Interviewer: The target is ribonuclease VapC, with this sequence: MYLLDTNIVSETIRPVPDHNVAIWLLSQPTEALWISVLTIAEIERGIALAEQRDTARARQLSGWLEGLLTQYQDQIVPVDRATARIWGRMAAATTDLDIDAAIAATASAHGWTVATRNVRDFSRFGVPVFNPFPAST

The starting minibinder is: MPILFAFLADPDGLIRMLKVLADLIKELAEKAKDPELRERLQDEHEELMEQREAMKQDDPEERKEAREAIDEAQEVIREAVRFLEEEERQ

All structures and binding outcomes here are computed, not measured.

In the first trial, is R16M+L28K+R78Q expected to enhance or reduce affinity?

Designer: Neither, by prediction, so the starting design stays. The binder shifts position. Its M16 trades a hydrogen bond to the target's R14 backbone for contact with target P17 and H19, while its K28 lets go of target I23. Binder Q78 bonds to target Q28 and T30 instead of L26 and Q28. Gains and losses may cancel.

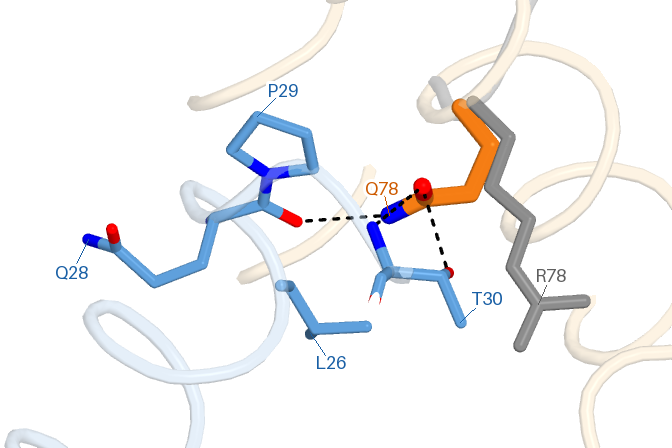
R78Q near target L26, Q28 and T30, with the old binder laid onto the new pose, the old side chain gray, the new orange and target residues blue. Dashes in these pictures mark polar contacts in a single prediction; the discussion ignores those that don't recur across predictions.

Interviewer: How does binding shift, if at all, with V20Y+D23Q+Q74W?

Designer: Predicted binding drops sharply. Binder V20 rested against target P17, binder D23 grazed target H19, and binder Q74 bonded to the target's L26 backbone. The variant cannot be placed reliably. Its large rings may crowd the interface, but no single edit can be blamed.

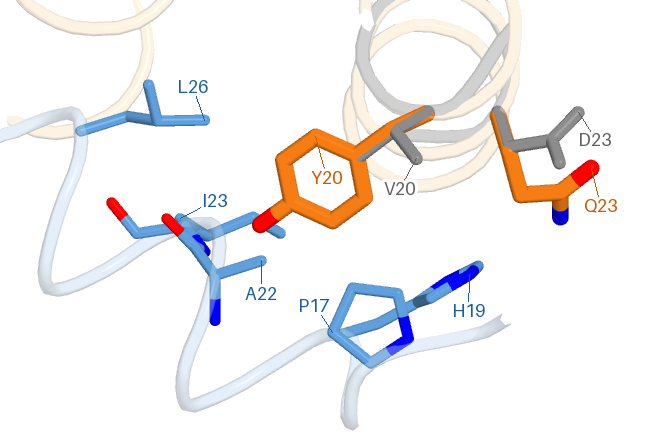
V20Y+D23Q laid onto the earlier pose, near target P17 and H19.

Interviewer: Does K31R+R78E+V81L retain less affinity than the best design so far?

Designer: Yes, it is predicted to retain far less. Binder K31 brushed target N20, binder V81 touched target S27, and binder R78 bonded to the target backbone at L26 and Q28. Glutamate cannot donate those hydrogen bonds, which may matter, though the new pose is uncertain.

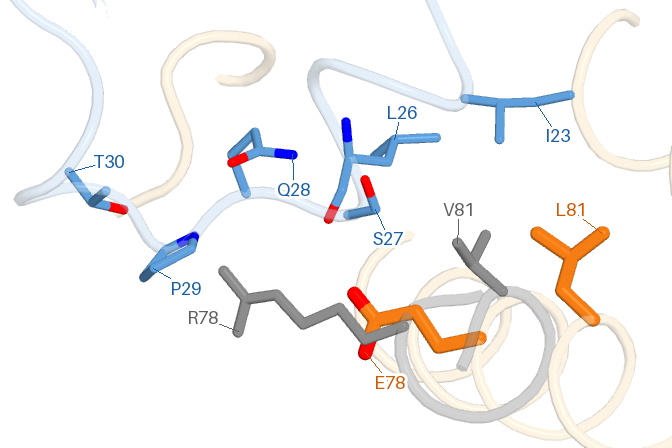
R78E+V81L near target L26, S27 and Q28.

Interviewer: Is A32V expected to strengthen or weaken binding?

Designer: It is expected to weaken it. Neither residue at this binder loop position steadily touches the target. Binder L4 loses contact with target Y72, but the contacts don't explain why.

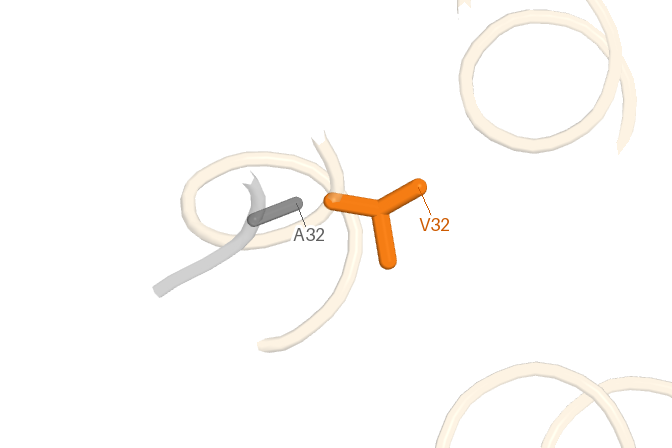
A32V, with no target residue close enough to draw.

Interviewer: Which way, if any, does binding move with M1P+P2N+L4F?

Designer: It is predicted to move upward, and this becomes the best design so far. In the binder's opening loop, L4 touched target T12 and Y72, whereas F4 nestles among target T12, P17, A22, L25 and L26, a mostly nonpolar patch suited to a phenyl ring. Binder N2 adds a hydrogen bond to the target's L25 backbone, which proline cannot donate, and binder P1 makes only glancing contacts. Binder I3 gains target V9, I35 and L68, while binder F5 gives up target T12, A22 and L25. The edits share the credit.

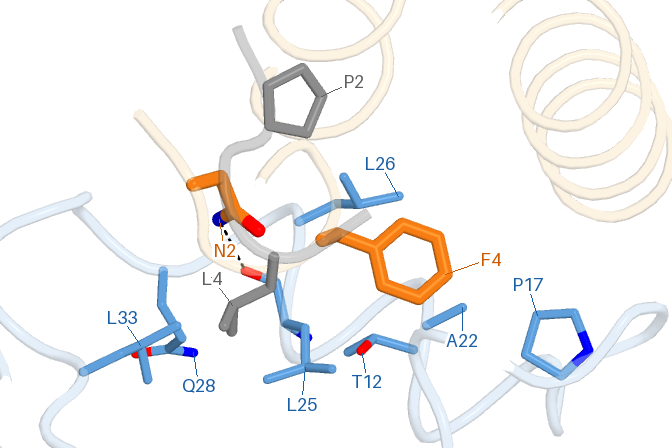
P2N+L4F near target T12, P17, A22, L25 and L26.

Interviewer: Does adding N2S+R16A+R78L leave less affinity?

Designer: Yes, far less is predicted, with no dependable pose. All three original side chains bonded to the target's backbone: binder N2 to L25, binder R16 to T12 and R14, and binder R78 to L26 and Q28. Serine is shorter, and alanine and leucine lack side-chain donors, so several anchors may vanish together.

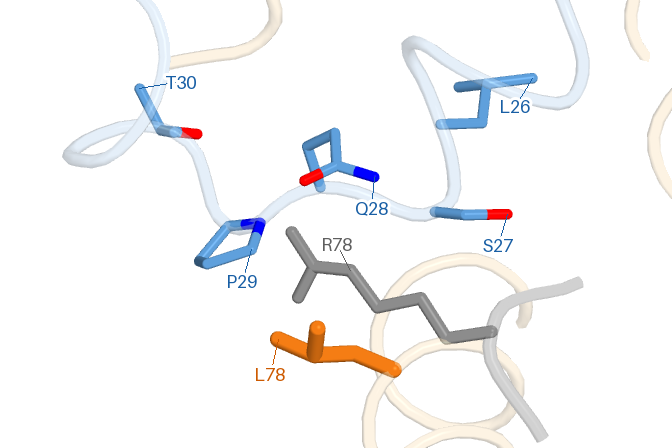
R78L near target L26, S27 and Q28.

Interviewer: Should we expect L21Y to enhance or reduce affinity?

Designer: Expect a reduction. On the binder's first helix, tyrosine touches target L26 as leucine did. Binder P1 gains a bond to target Y72, but binder N2 loses target L25 and L26, and binder I3 loses target V9. The larger ring may disturb the opening loop.

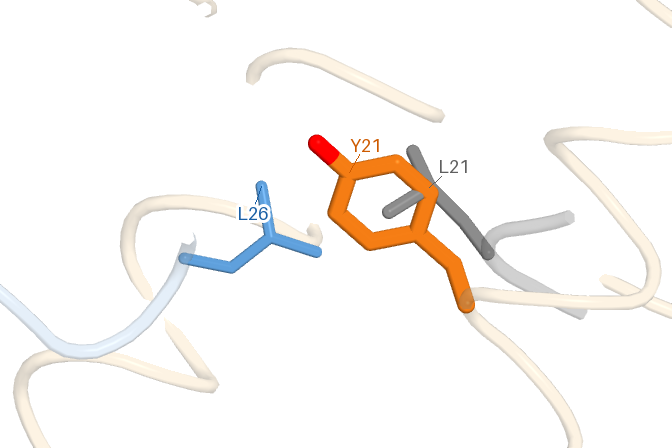
L21Y beside target L26.

Interviewer: Does binding shift with P1D+I3L+E27H?

Designer: Predicted binding hardly shifts, so these edits are dropped. Binder D1 bonds through its backbone to target T30, which proline only grazed. Binder L3 keeps target Y72 but exchanges target L4, V9, I35 and L68 for T12. Binder H27 preserves glutamate's hydrogen bond to target H19.

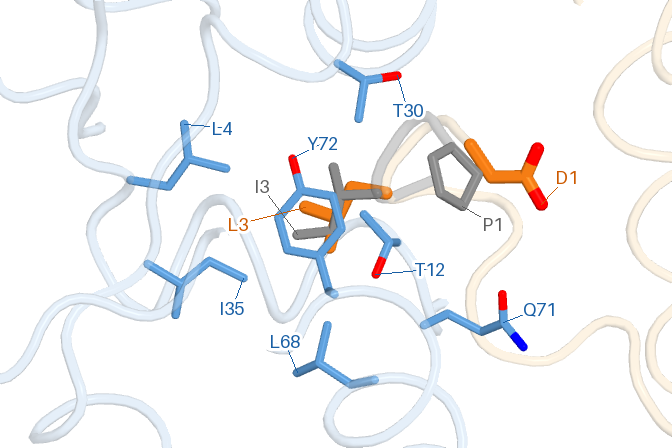
P1D+I3L near target L4, T12, T30 and Y72.

Interviewer: Does F5L+L21M+L24F hold less affinity than the best design so far?

Designer: Yes, its computed affinity is much lower. Binder F5 and L21 lay against target L26, and binder L24 against target H19, A22 and I23. The replacements are still hydrophobic, so shape may be the problem, but there is no trustworthy pose to confirm that.

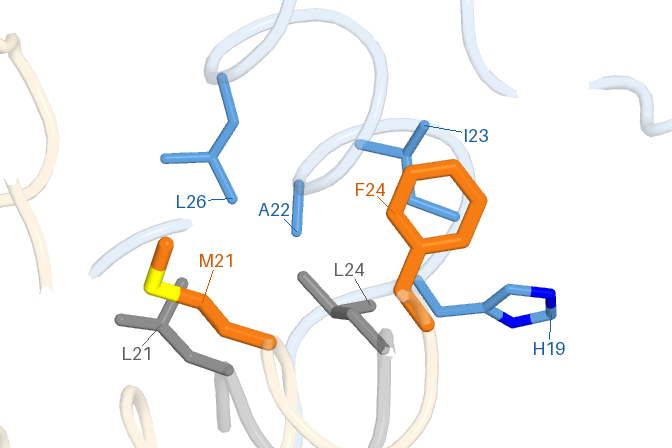
L21M+L24F near target H19, A22, I23 and L26.

Interviewer: Is F5L+E27Q+Q74N expected to help or hurt binding?

Designer: It is expected to hurt greatly, and the binder's placement becomes uncertain. Binder F5 and Q74 both met target L26, and shorter replacements may fall short, while glutamine could in principle keep binder E27's bond to target H19. F5L recurs here, but again isn't isolated.

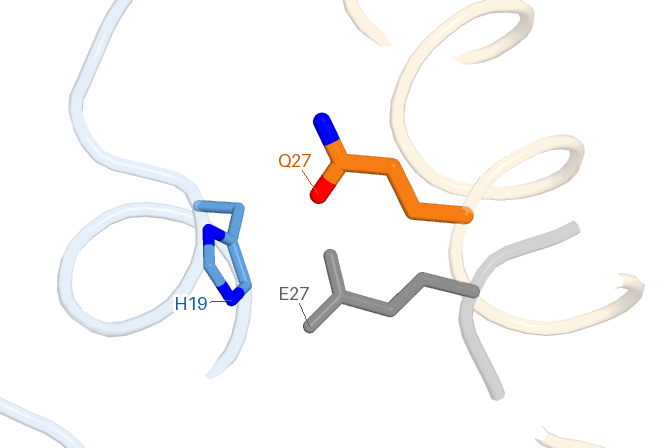
E27Q beside target H19.

Interviewer: How does binding respond to F4I?

Designer: Modelled binding declines. The binder's isoleucine keeps target A22 and L26 but loses T12, P17 and L25, suggesting that it takes a broad ring to span this patch.

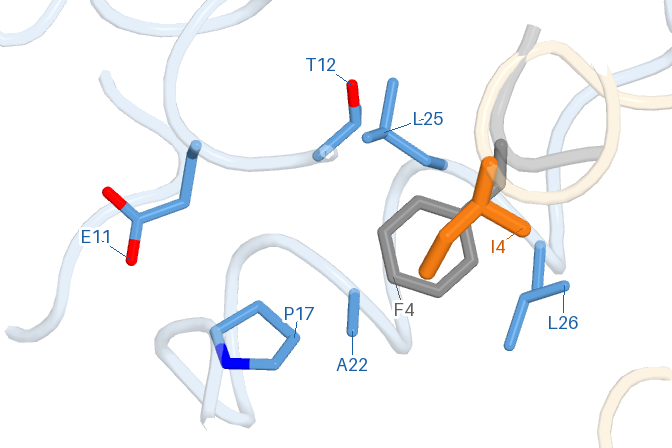
F4I near target T12, P17, A22, L25 and L26.

Interviewer: Does F7Y retain less affinity than the best design so far?

Designer: No, it is predicted to hold more, so F7Y is carried forward. Binder F7 lay against target I13 and W64. Tyrosine keeps both and reaches Q60 and G63 on a target helix, where its hydroxyl may suit the more polar edge. That apparently outweighs binder F4 losing target L25, and binder L21 and I77 losing target L26.

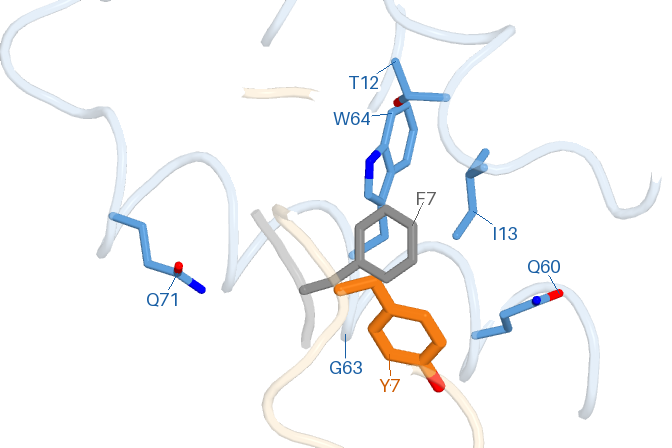
F7Y near target I13, Q60, G63 and W64.

Interviewer: Is F4Y expected to enhance or reduce affinity?

Designer: It is expected to reduce it greatly. The ring exchanges target P17 for L25. Binder I3 loses target L4, binder Y7 loses target Q60, and binder R16 loses its bond to target T12. A hydroxyl is probably hard to accommodate in this largely nonpolar site.

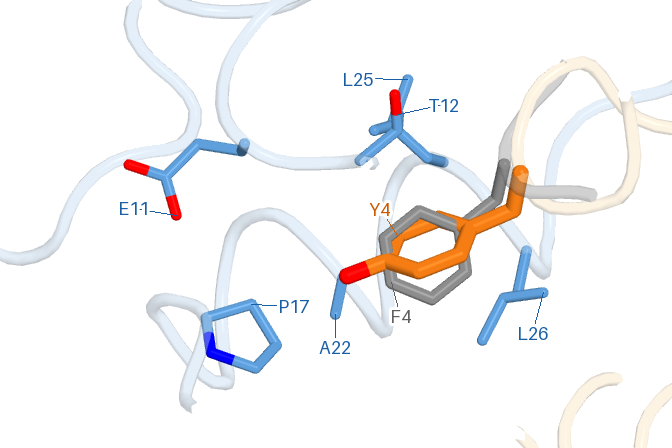
F4Y near target T12, P17, A22, L25 and L26.

Interviewer: How does binding shift, if at all, with R78K?

Designer: It stays about level in the prediction, so R78 remains. Lysine, on the binder's third helix, touches target S27 instead of bonding to the target backbone at L26 and Q28. Those bonds appear dispensable on their own.

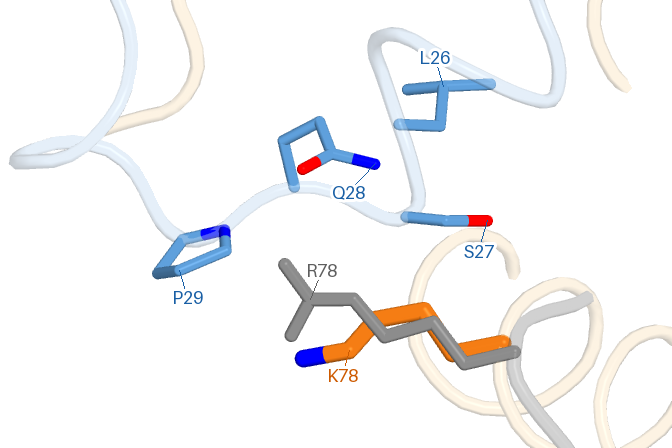
R78K near target L26, S27 and Q28.

Interviewer: Does A6Y keep less affinity than the best design so far?

Designer: Yes, less is predicted. Binder A6 sat against target L68 and Y72, with its backbone bonded to target Q71. Tyrosine instead meets target I13, Q60 and W64, while binder Y7 loses target Q60 and G63. The neighbouring rings seem to compete for one surface.

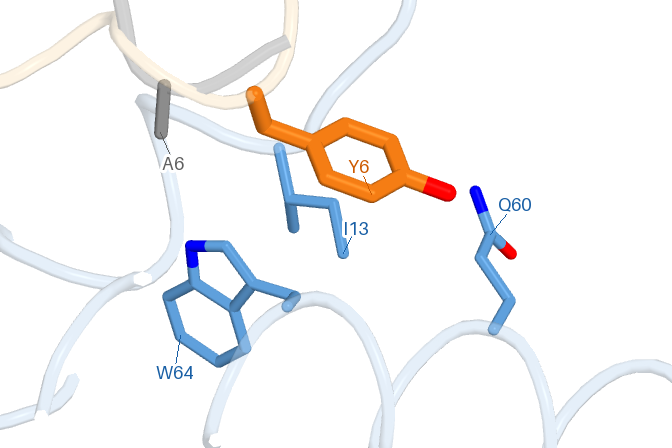
A6Y near target I13, Q60 and W64, with the old binder laid onto the new pose.

Interviewer: Is L37M expected to raise or lower affinity?

Designer: It is expected to do neither, and isn't kept. This position on the binder's second helix has no lasting target contact with either side chain.

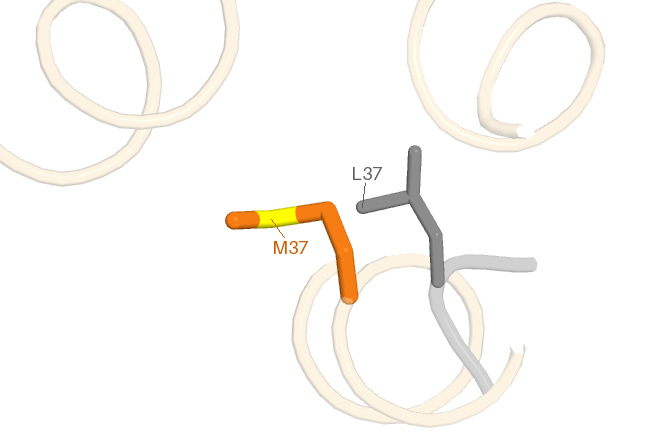
L37M, with no target residue near enough to show.

Interviewer: What happens to binding with E27D?

Designer: Computed binding barely changes, so E27 stays. The shorter side chain still touches target H19 but loses the hydrogen bond, suggesting that bond contributes little.

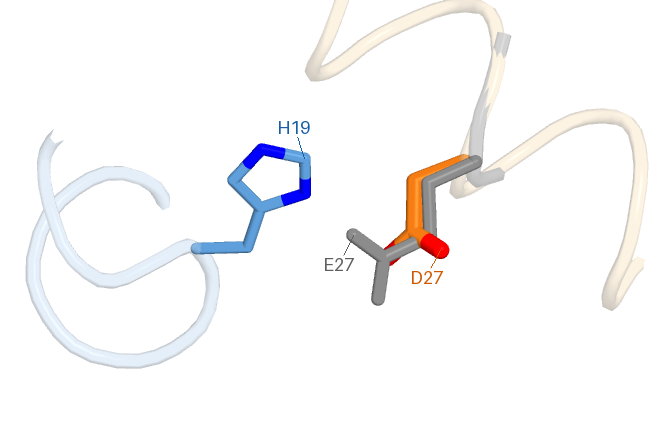
E27D beside target H19.

Interviewer: Does K31R+M49L+R78K retain less affinity?

Designer: No, about the same is predicted, and it isn't adopted. Binder R31 gains a hydrogen bond to target N20, while binder K78 gives up arginine's bonds and only skims target L26 and S27. Binder position 49 stays off the interface.

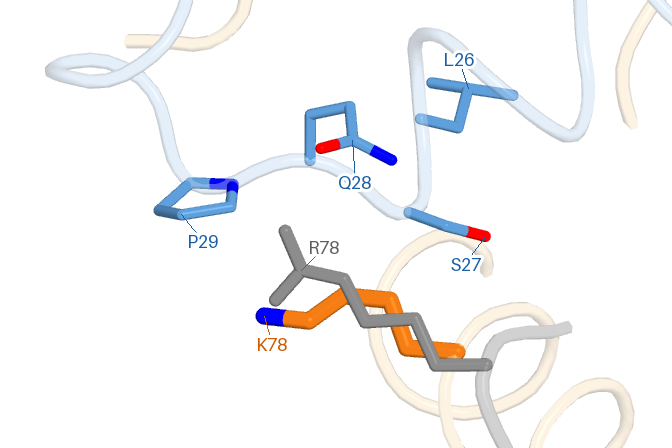
R78K near target L26, S27, Q28 and P29.

Interviewer: Is V20I+E27D+K31R expected to enhance or reduce affinity?

Designer: Neither is expected, so it is set aside. Binder I20 touches target P17 as valine did, and binder D27 keeps the bond to target H19 this time. Binder R31 again bonds to target N20, while binder Y7 loses target Q60. An added hydrogen bond need not bring a net gain.

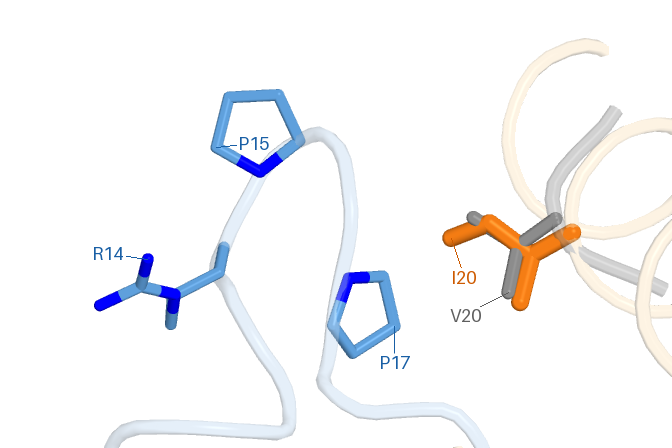
V20I near target R14, P15 and P17.

Interviewer: Which design is best overall?

Designer: The one carrying M1P+P2N+L4F+F7Y. Its predicted binding is far better than the starting design's, and its interface is modelled with confidence. Its sequence is: PNIFFAYLADPDGLIRMLKVLADLIKELAEKAKDPELRERLQDEHEELMEQREAMKQDDPEERKEAREAIDEAQEVIREAVRFLEEEERQ

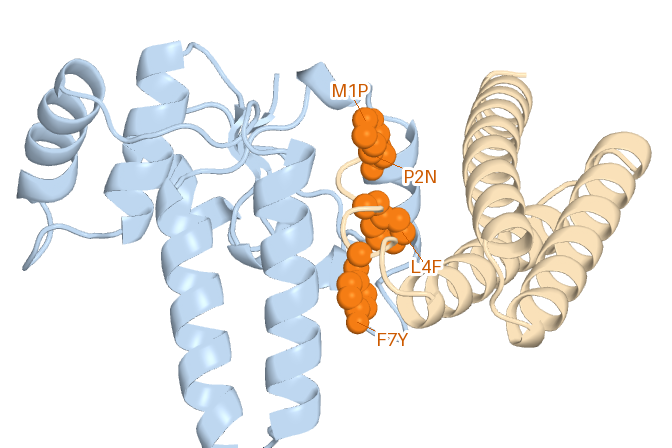
The whole final complex, with the target pale blue, the binder pale orange and side chains that differ from the start as orange spheres.

Interviewer: What does this target want from a binder?

Designer: The predictions favor a closely fitted opening loop. Binder position 4 does best with phenylalanine against target T12, P17, A22 and L26, and binder position 7 with tyrosine against target I13, Q60, G63 and W64. Binder position 6 is better left as alanine beside target L68 and Y72. Binder I3 and F5 add hydrophobic contact, and binder N2 bonds to the target's backbone.

On the helices, binder V20, L24 and L28 cover target P17, H19, A22 and I23, while binder R16, Q74 and R78 supply more hydrogen bonds to the target's backbone, though most of these positions were changed only in groups. Binder positions 27 and 78 tolerate conservative edits.

The predictions argue against isoleucine or tyrosine at binder position 4, tyrosine at 6 or 21, and valine at 32. They also disfavor removing several hydrogen-bond donors at once, or reshaping several side chains around target L26 together.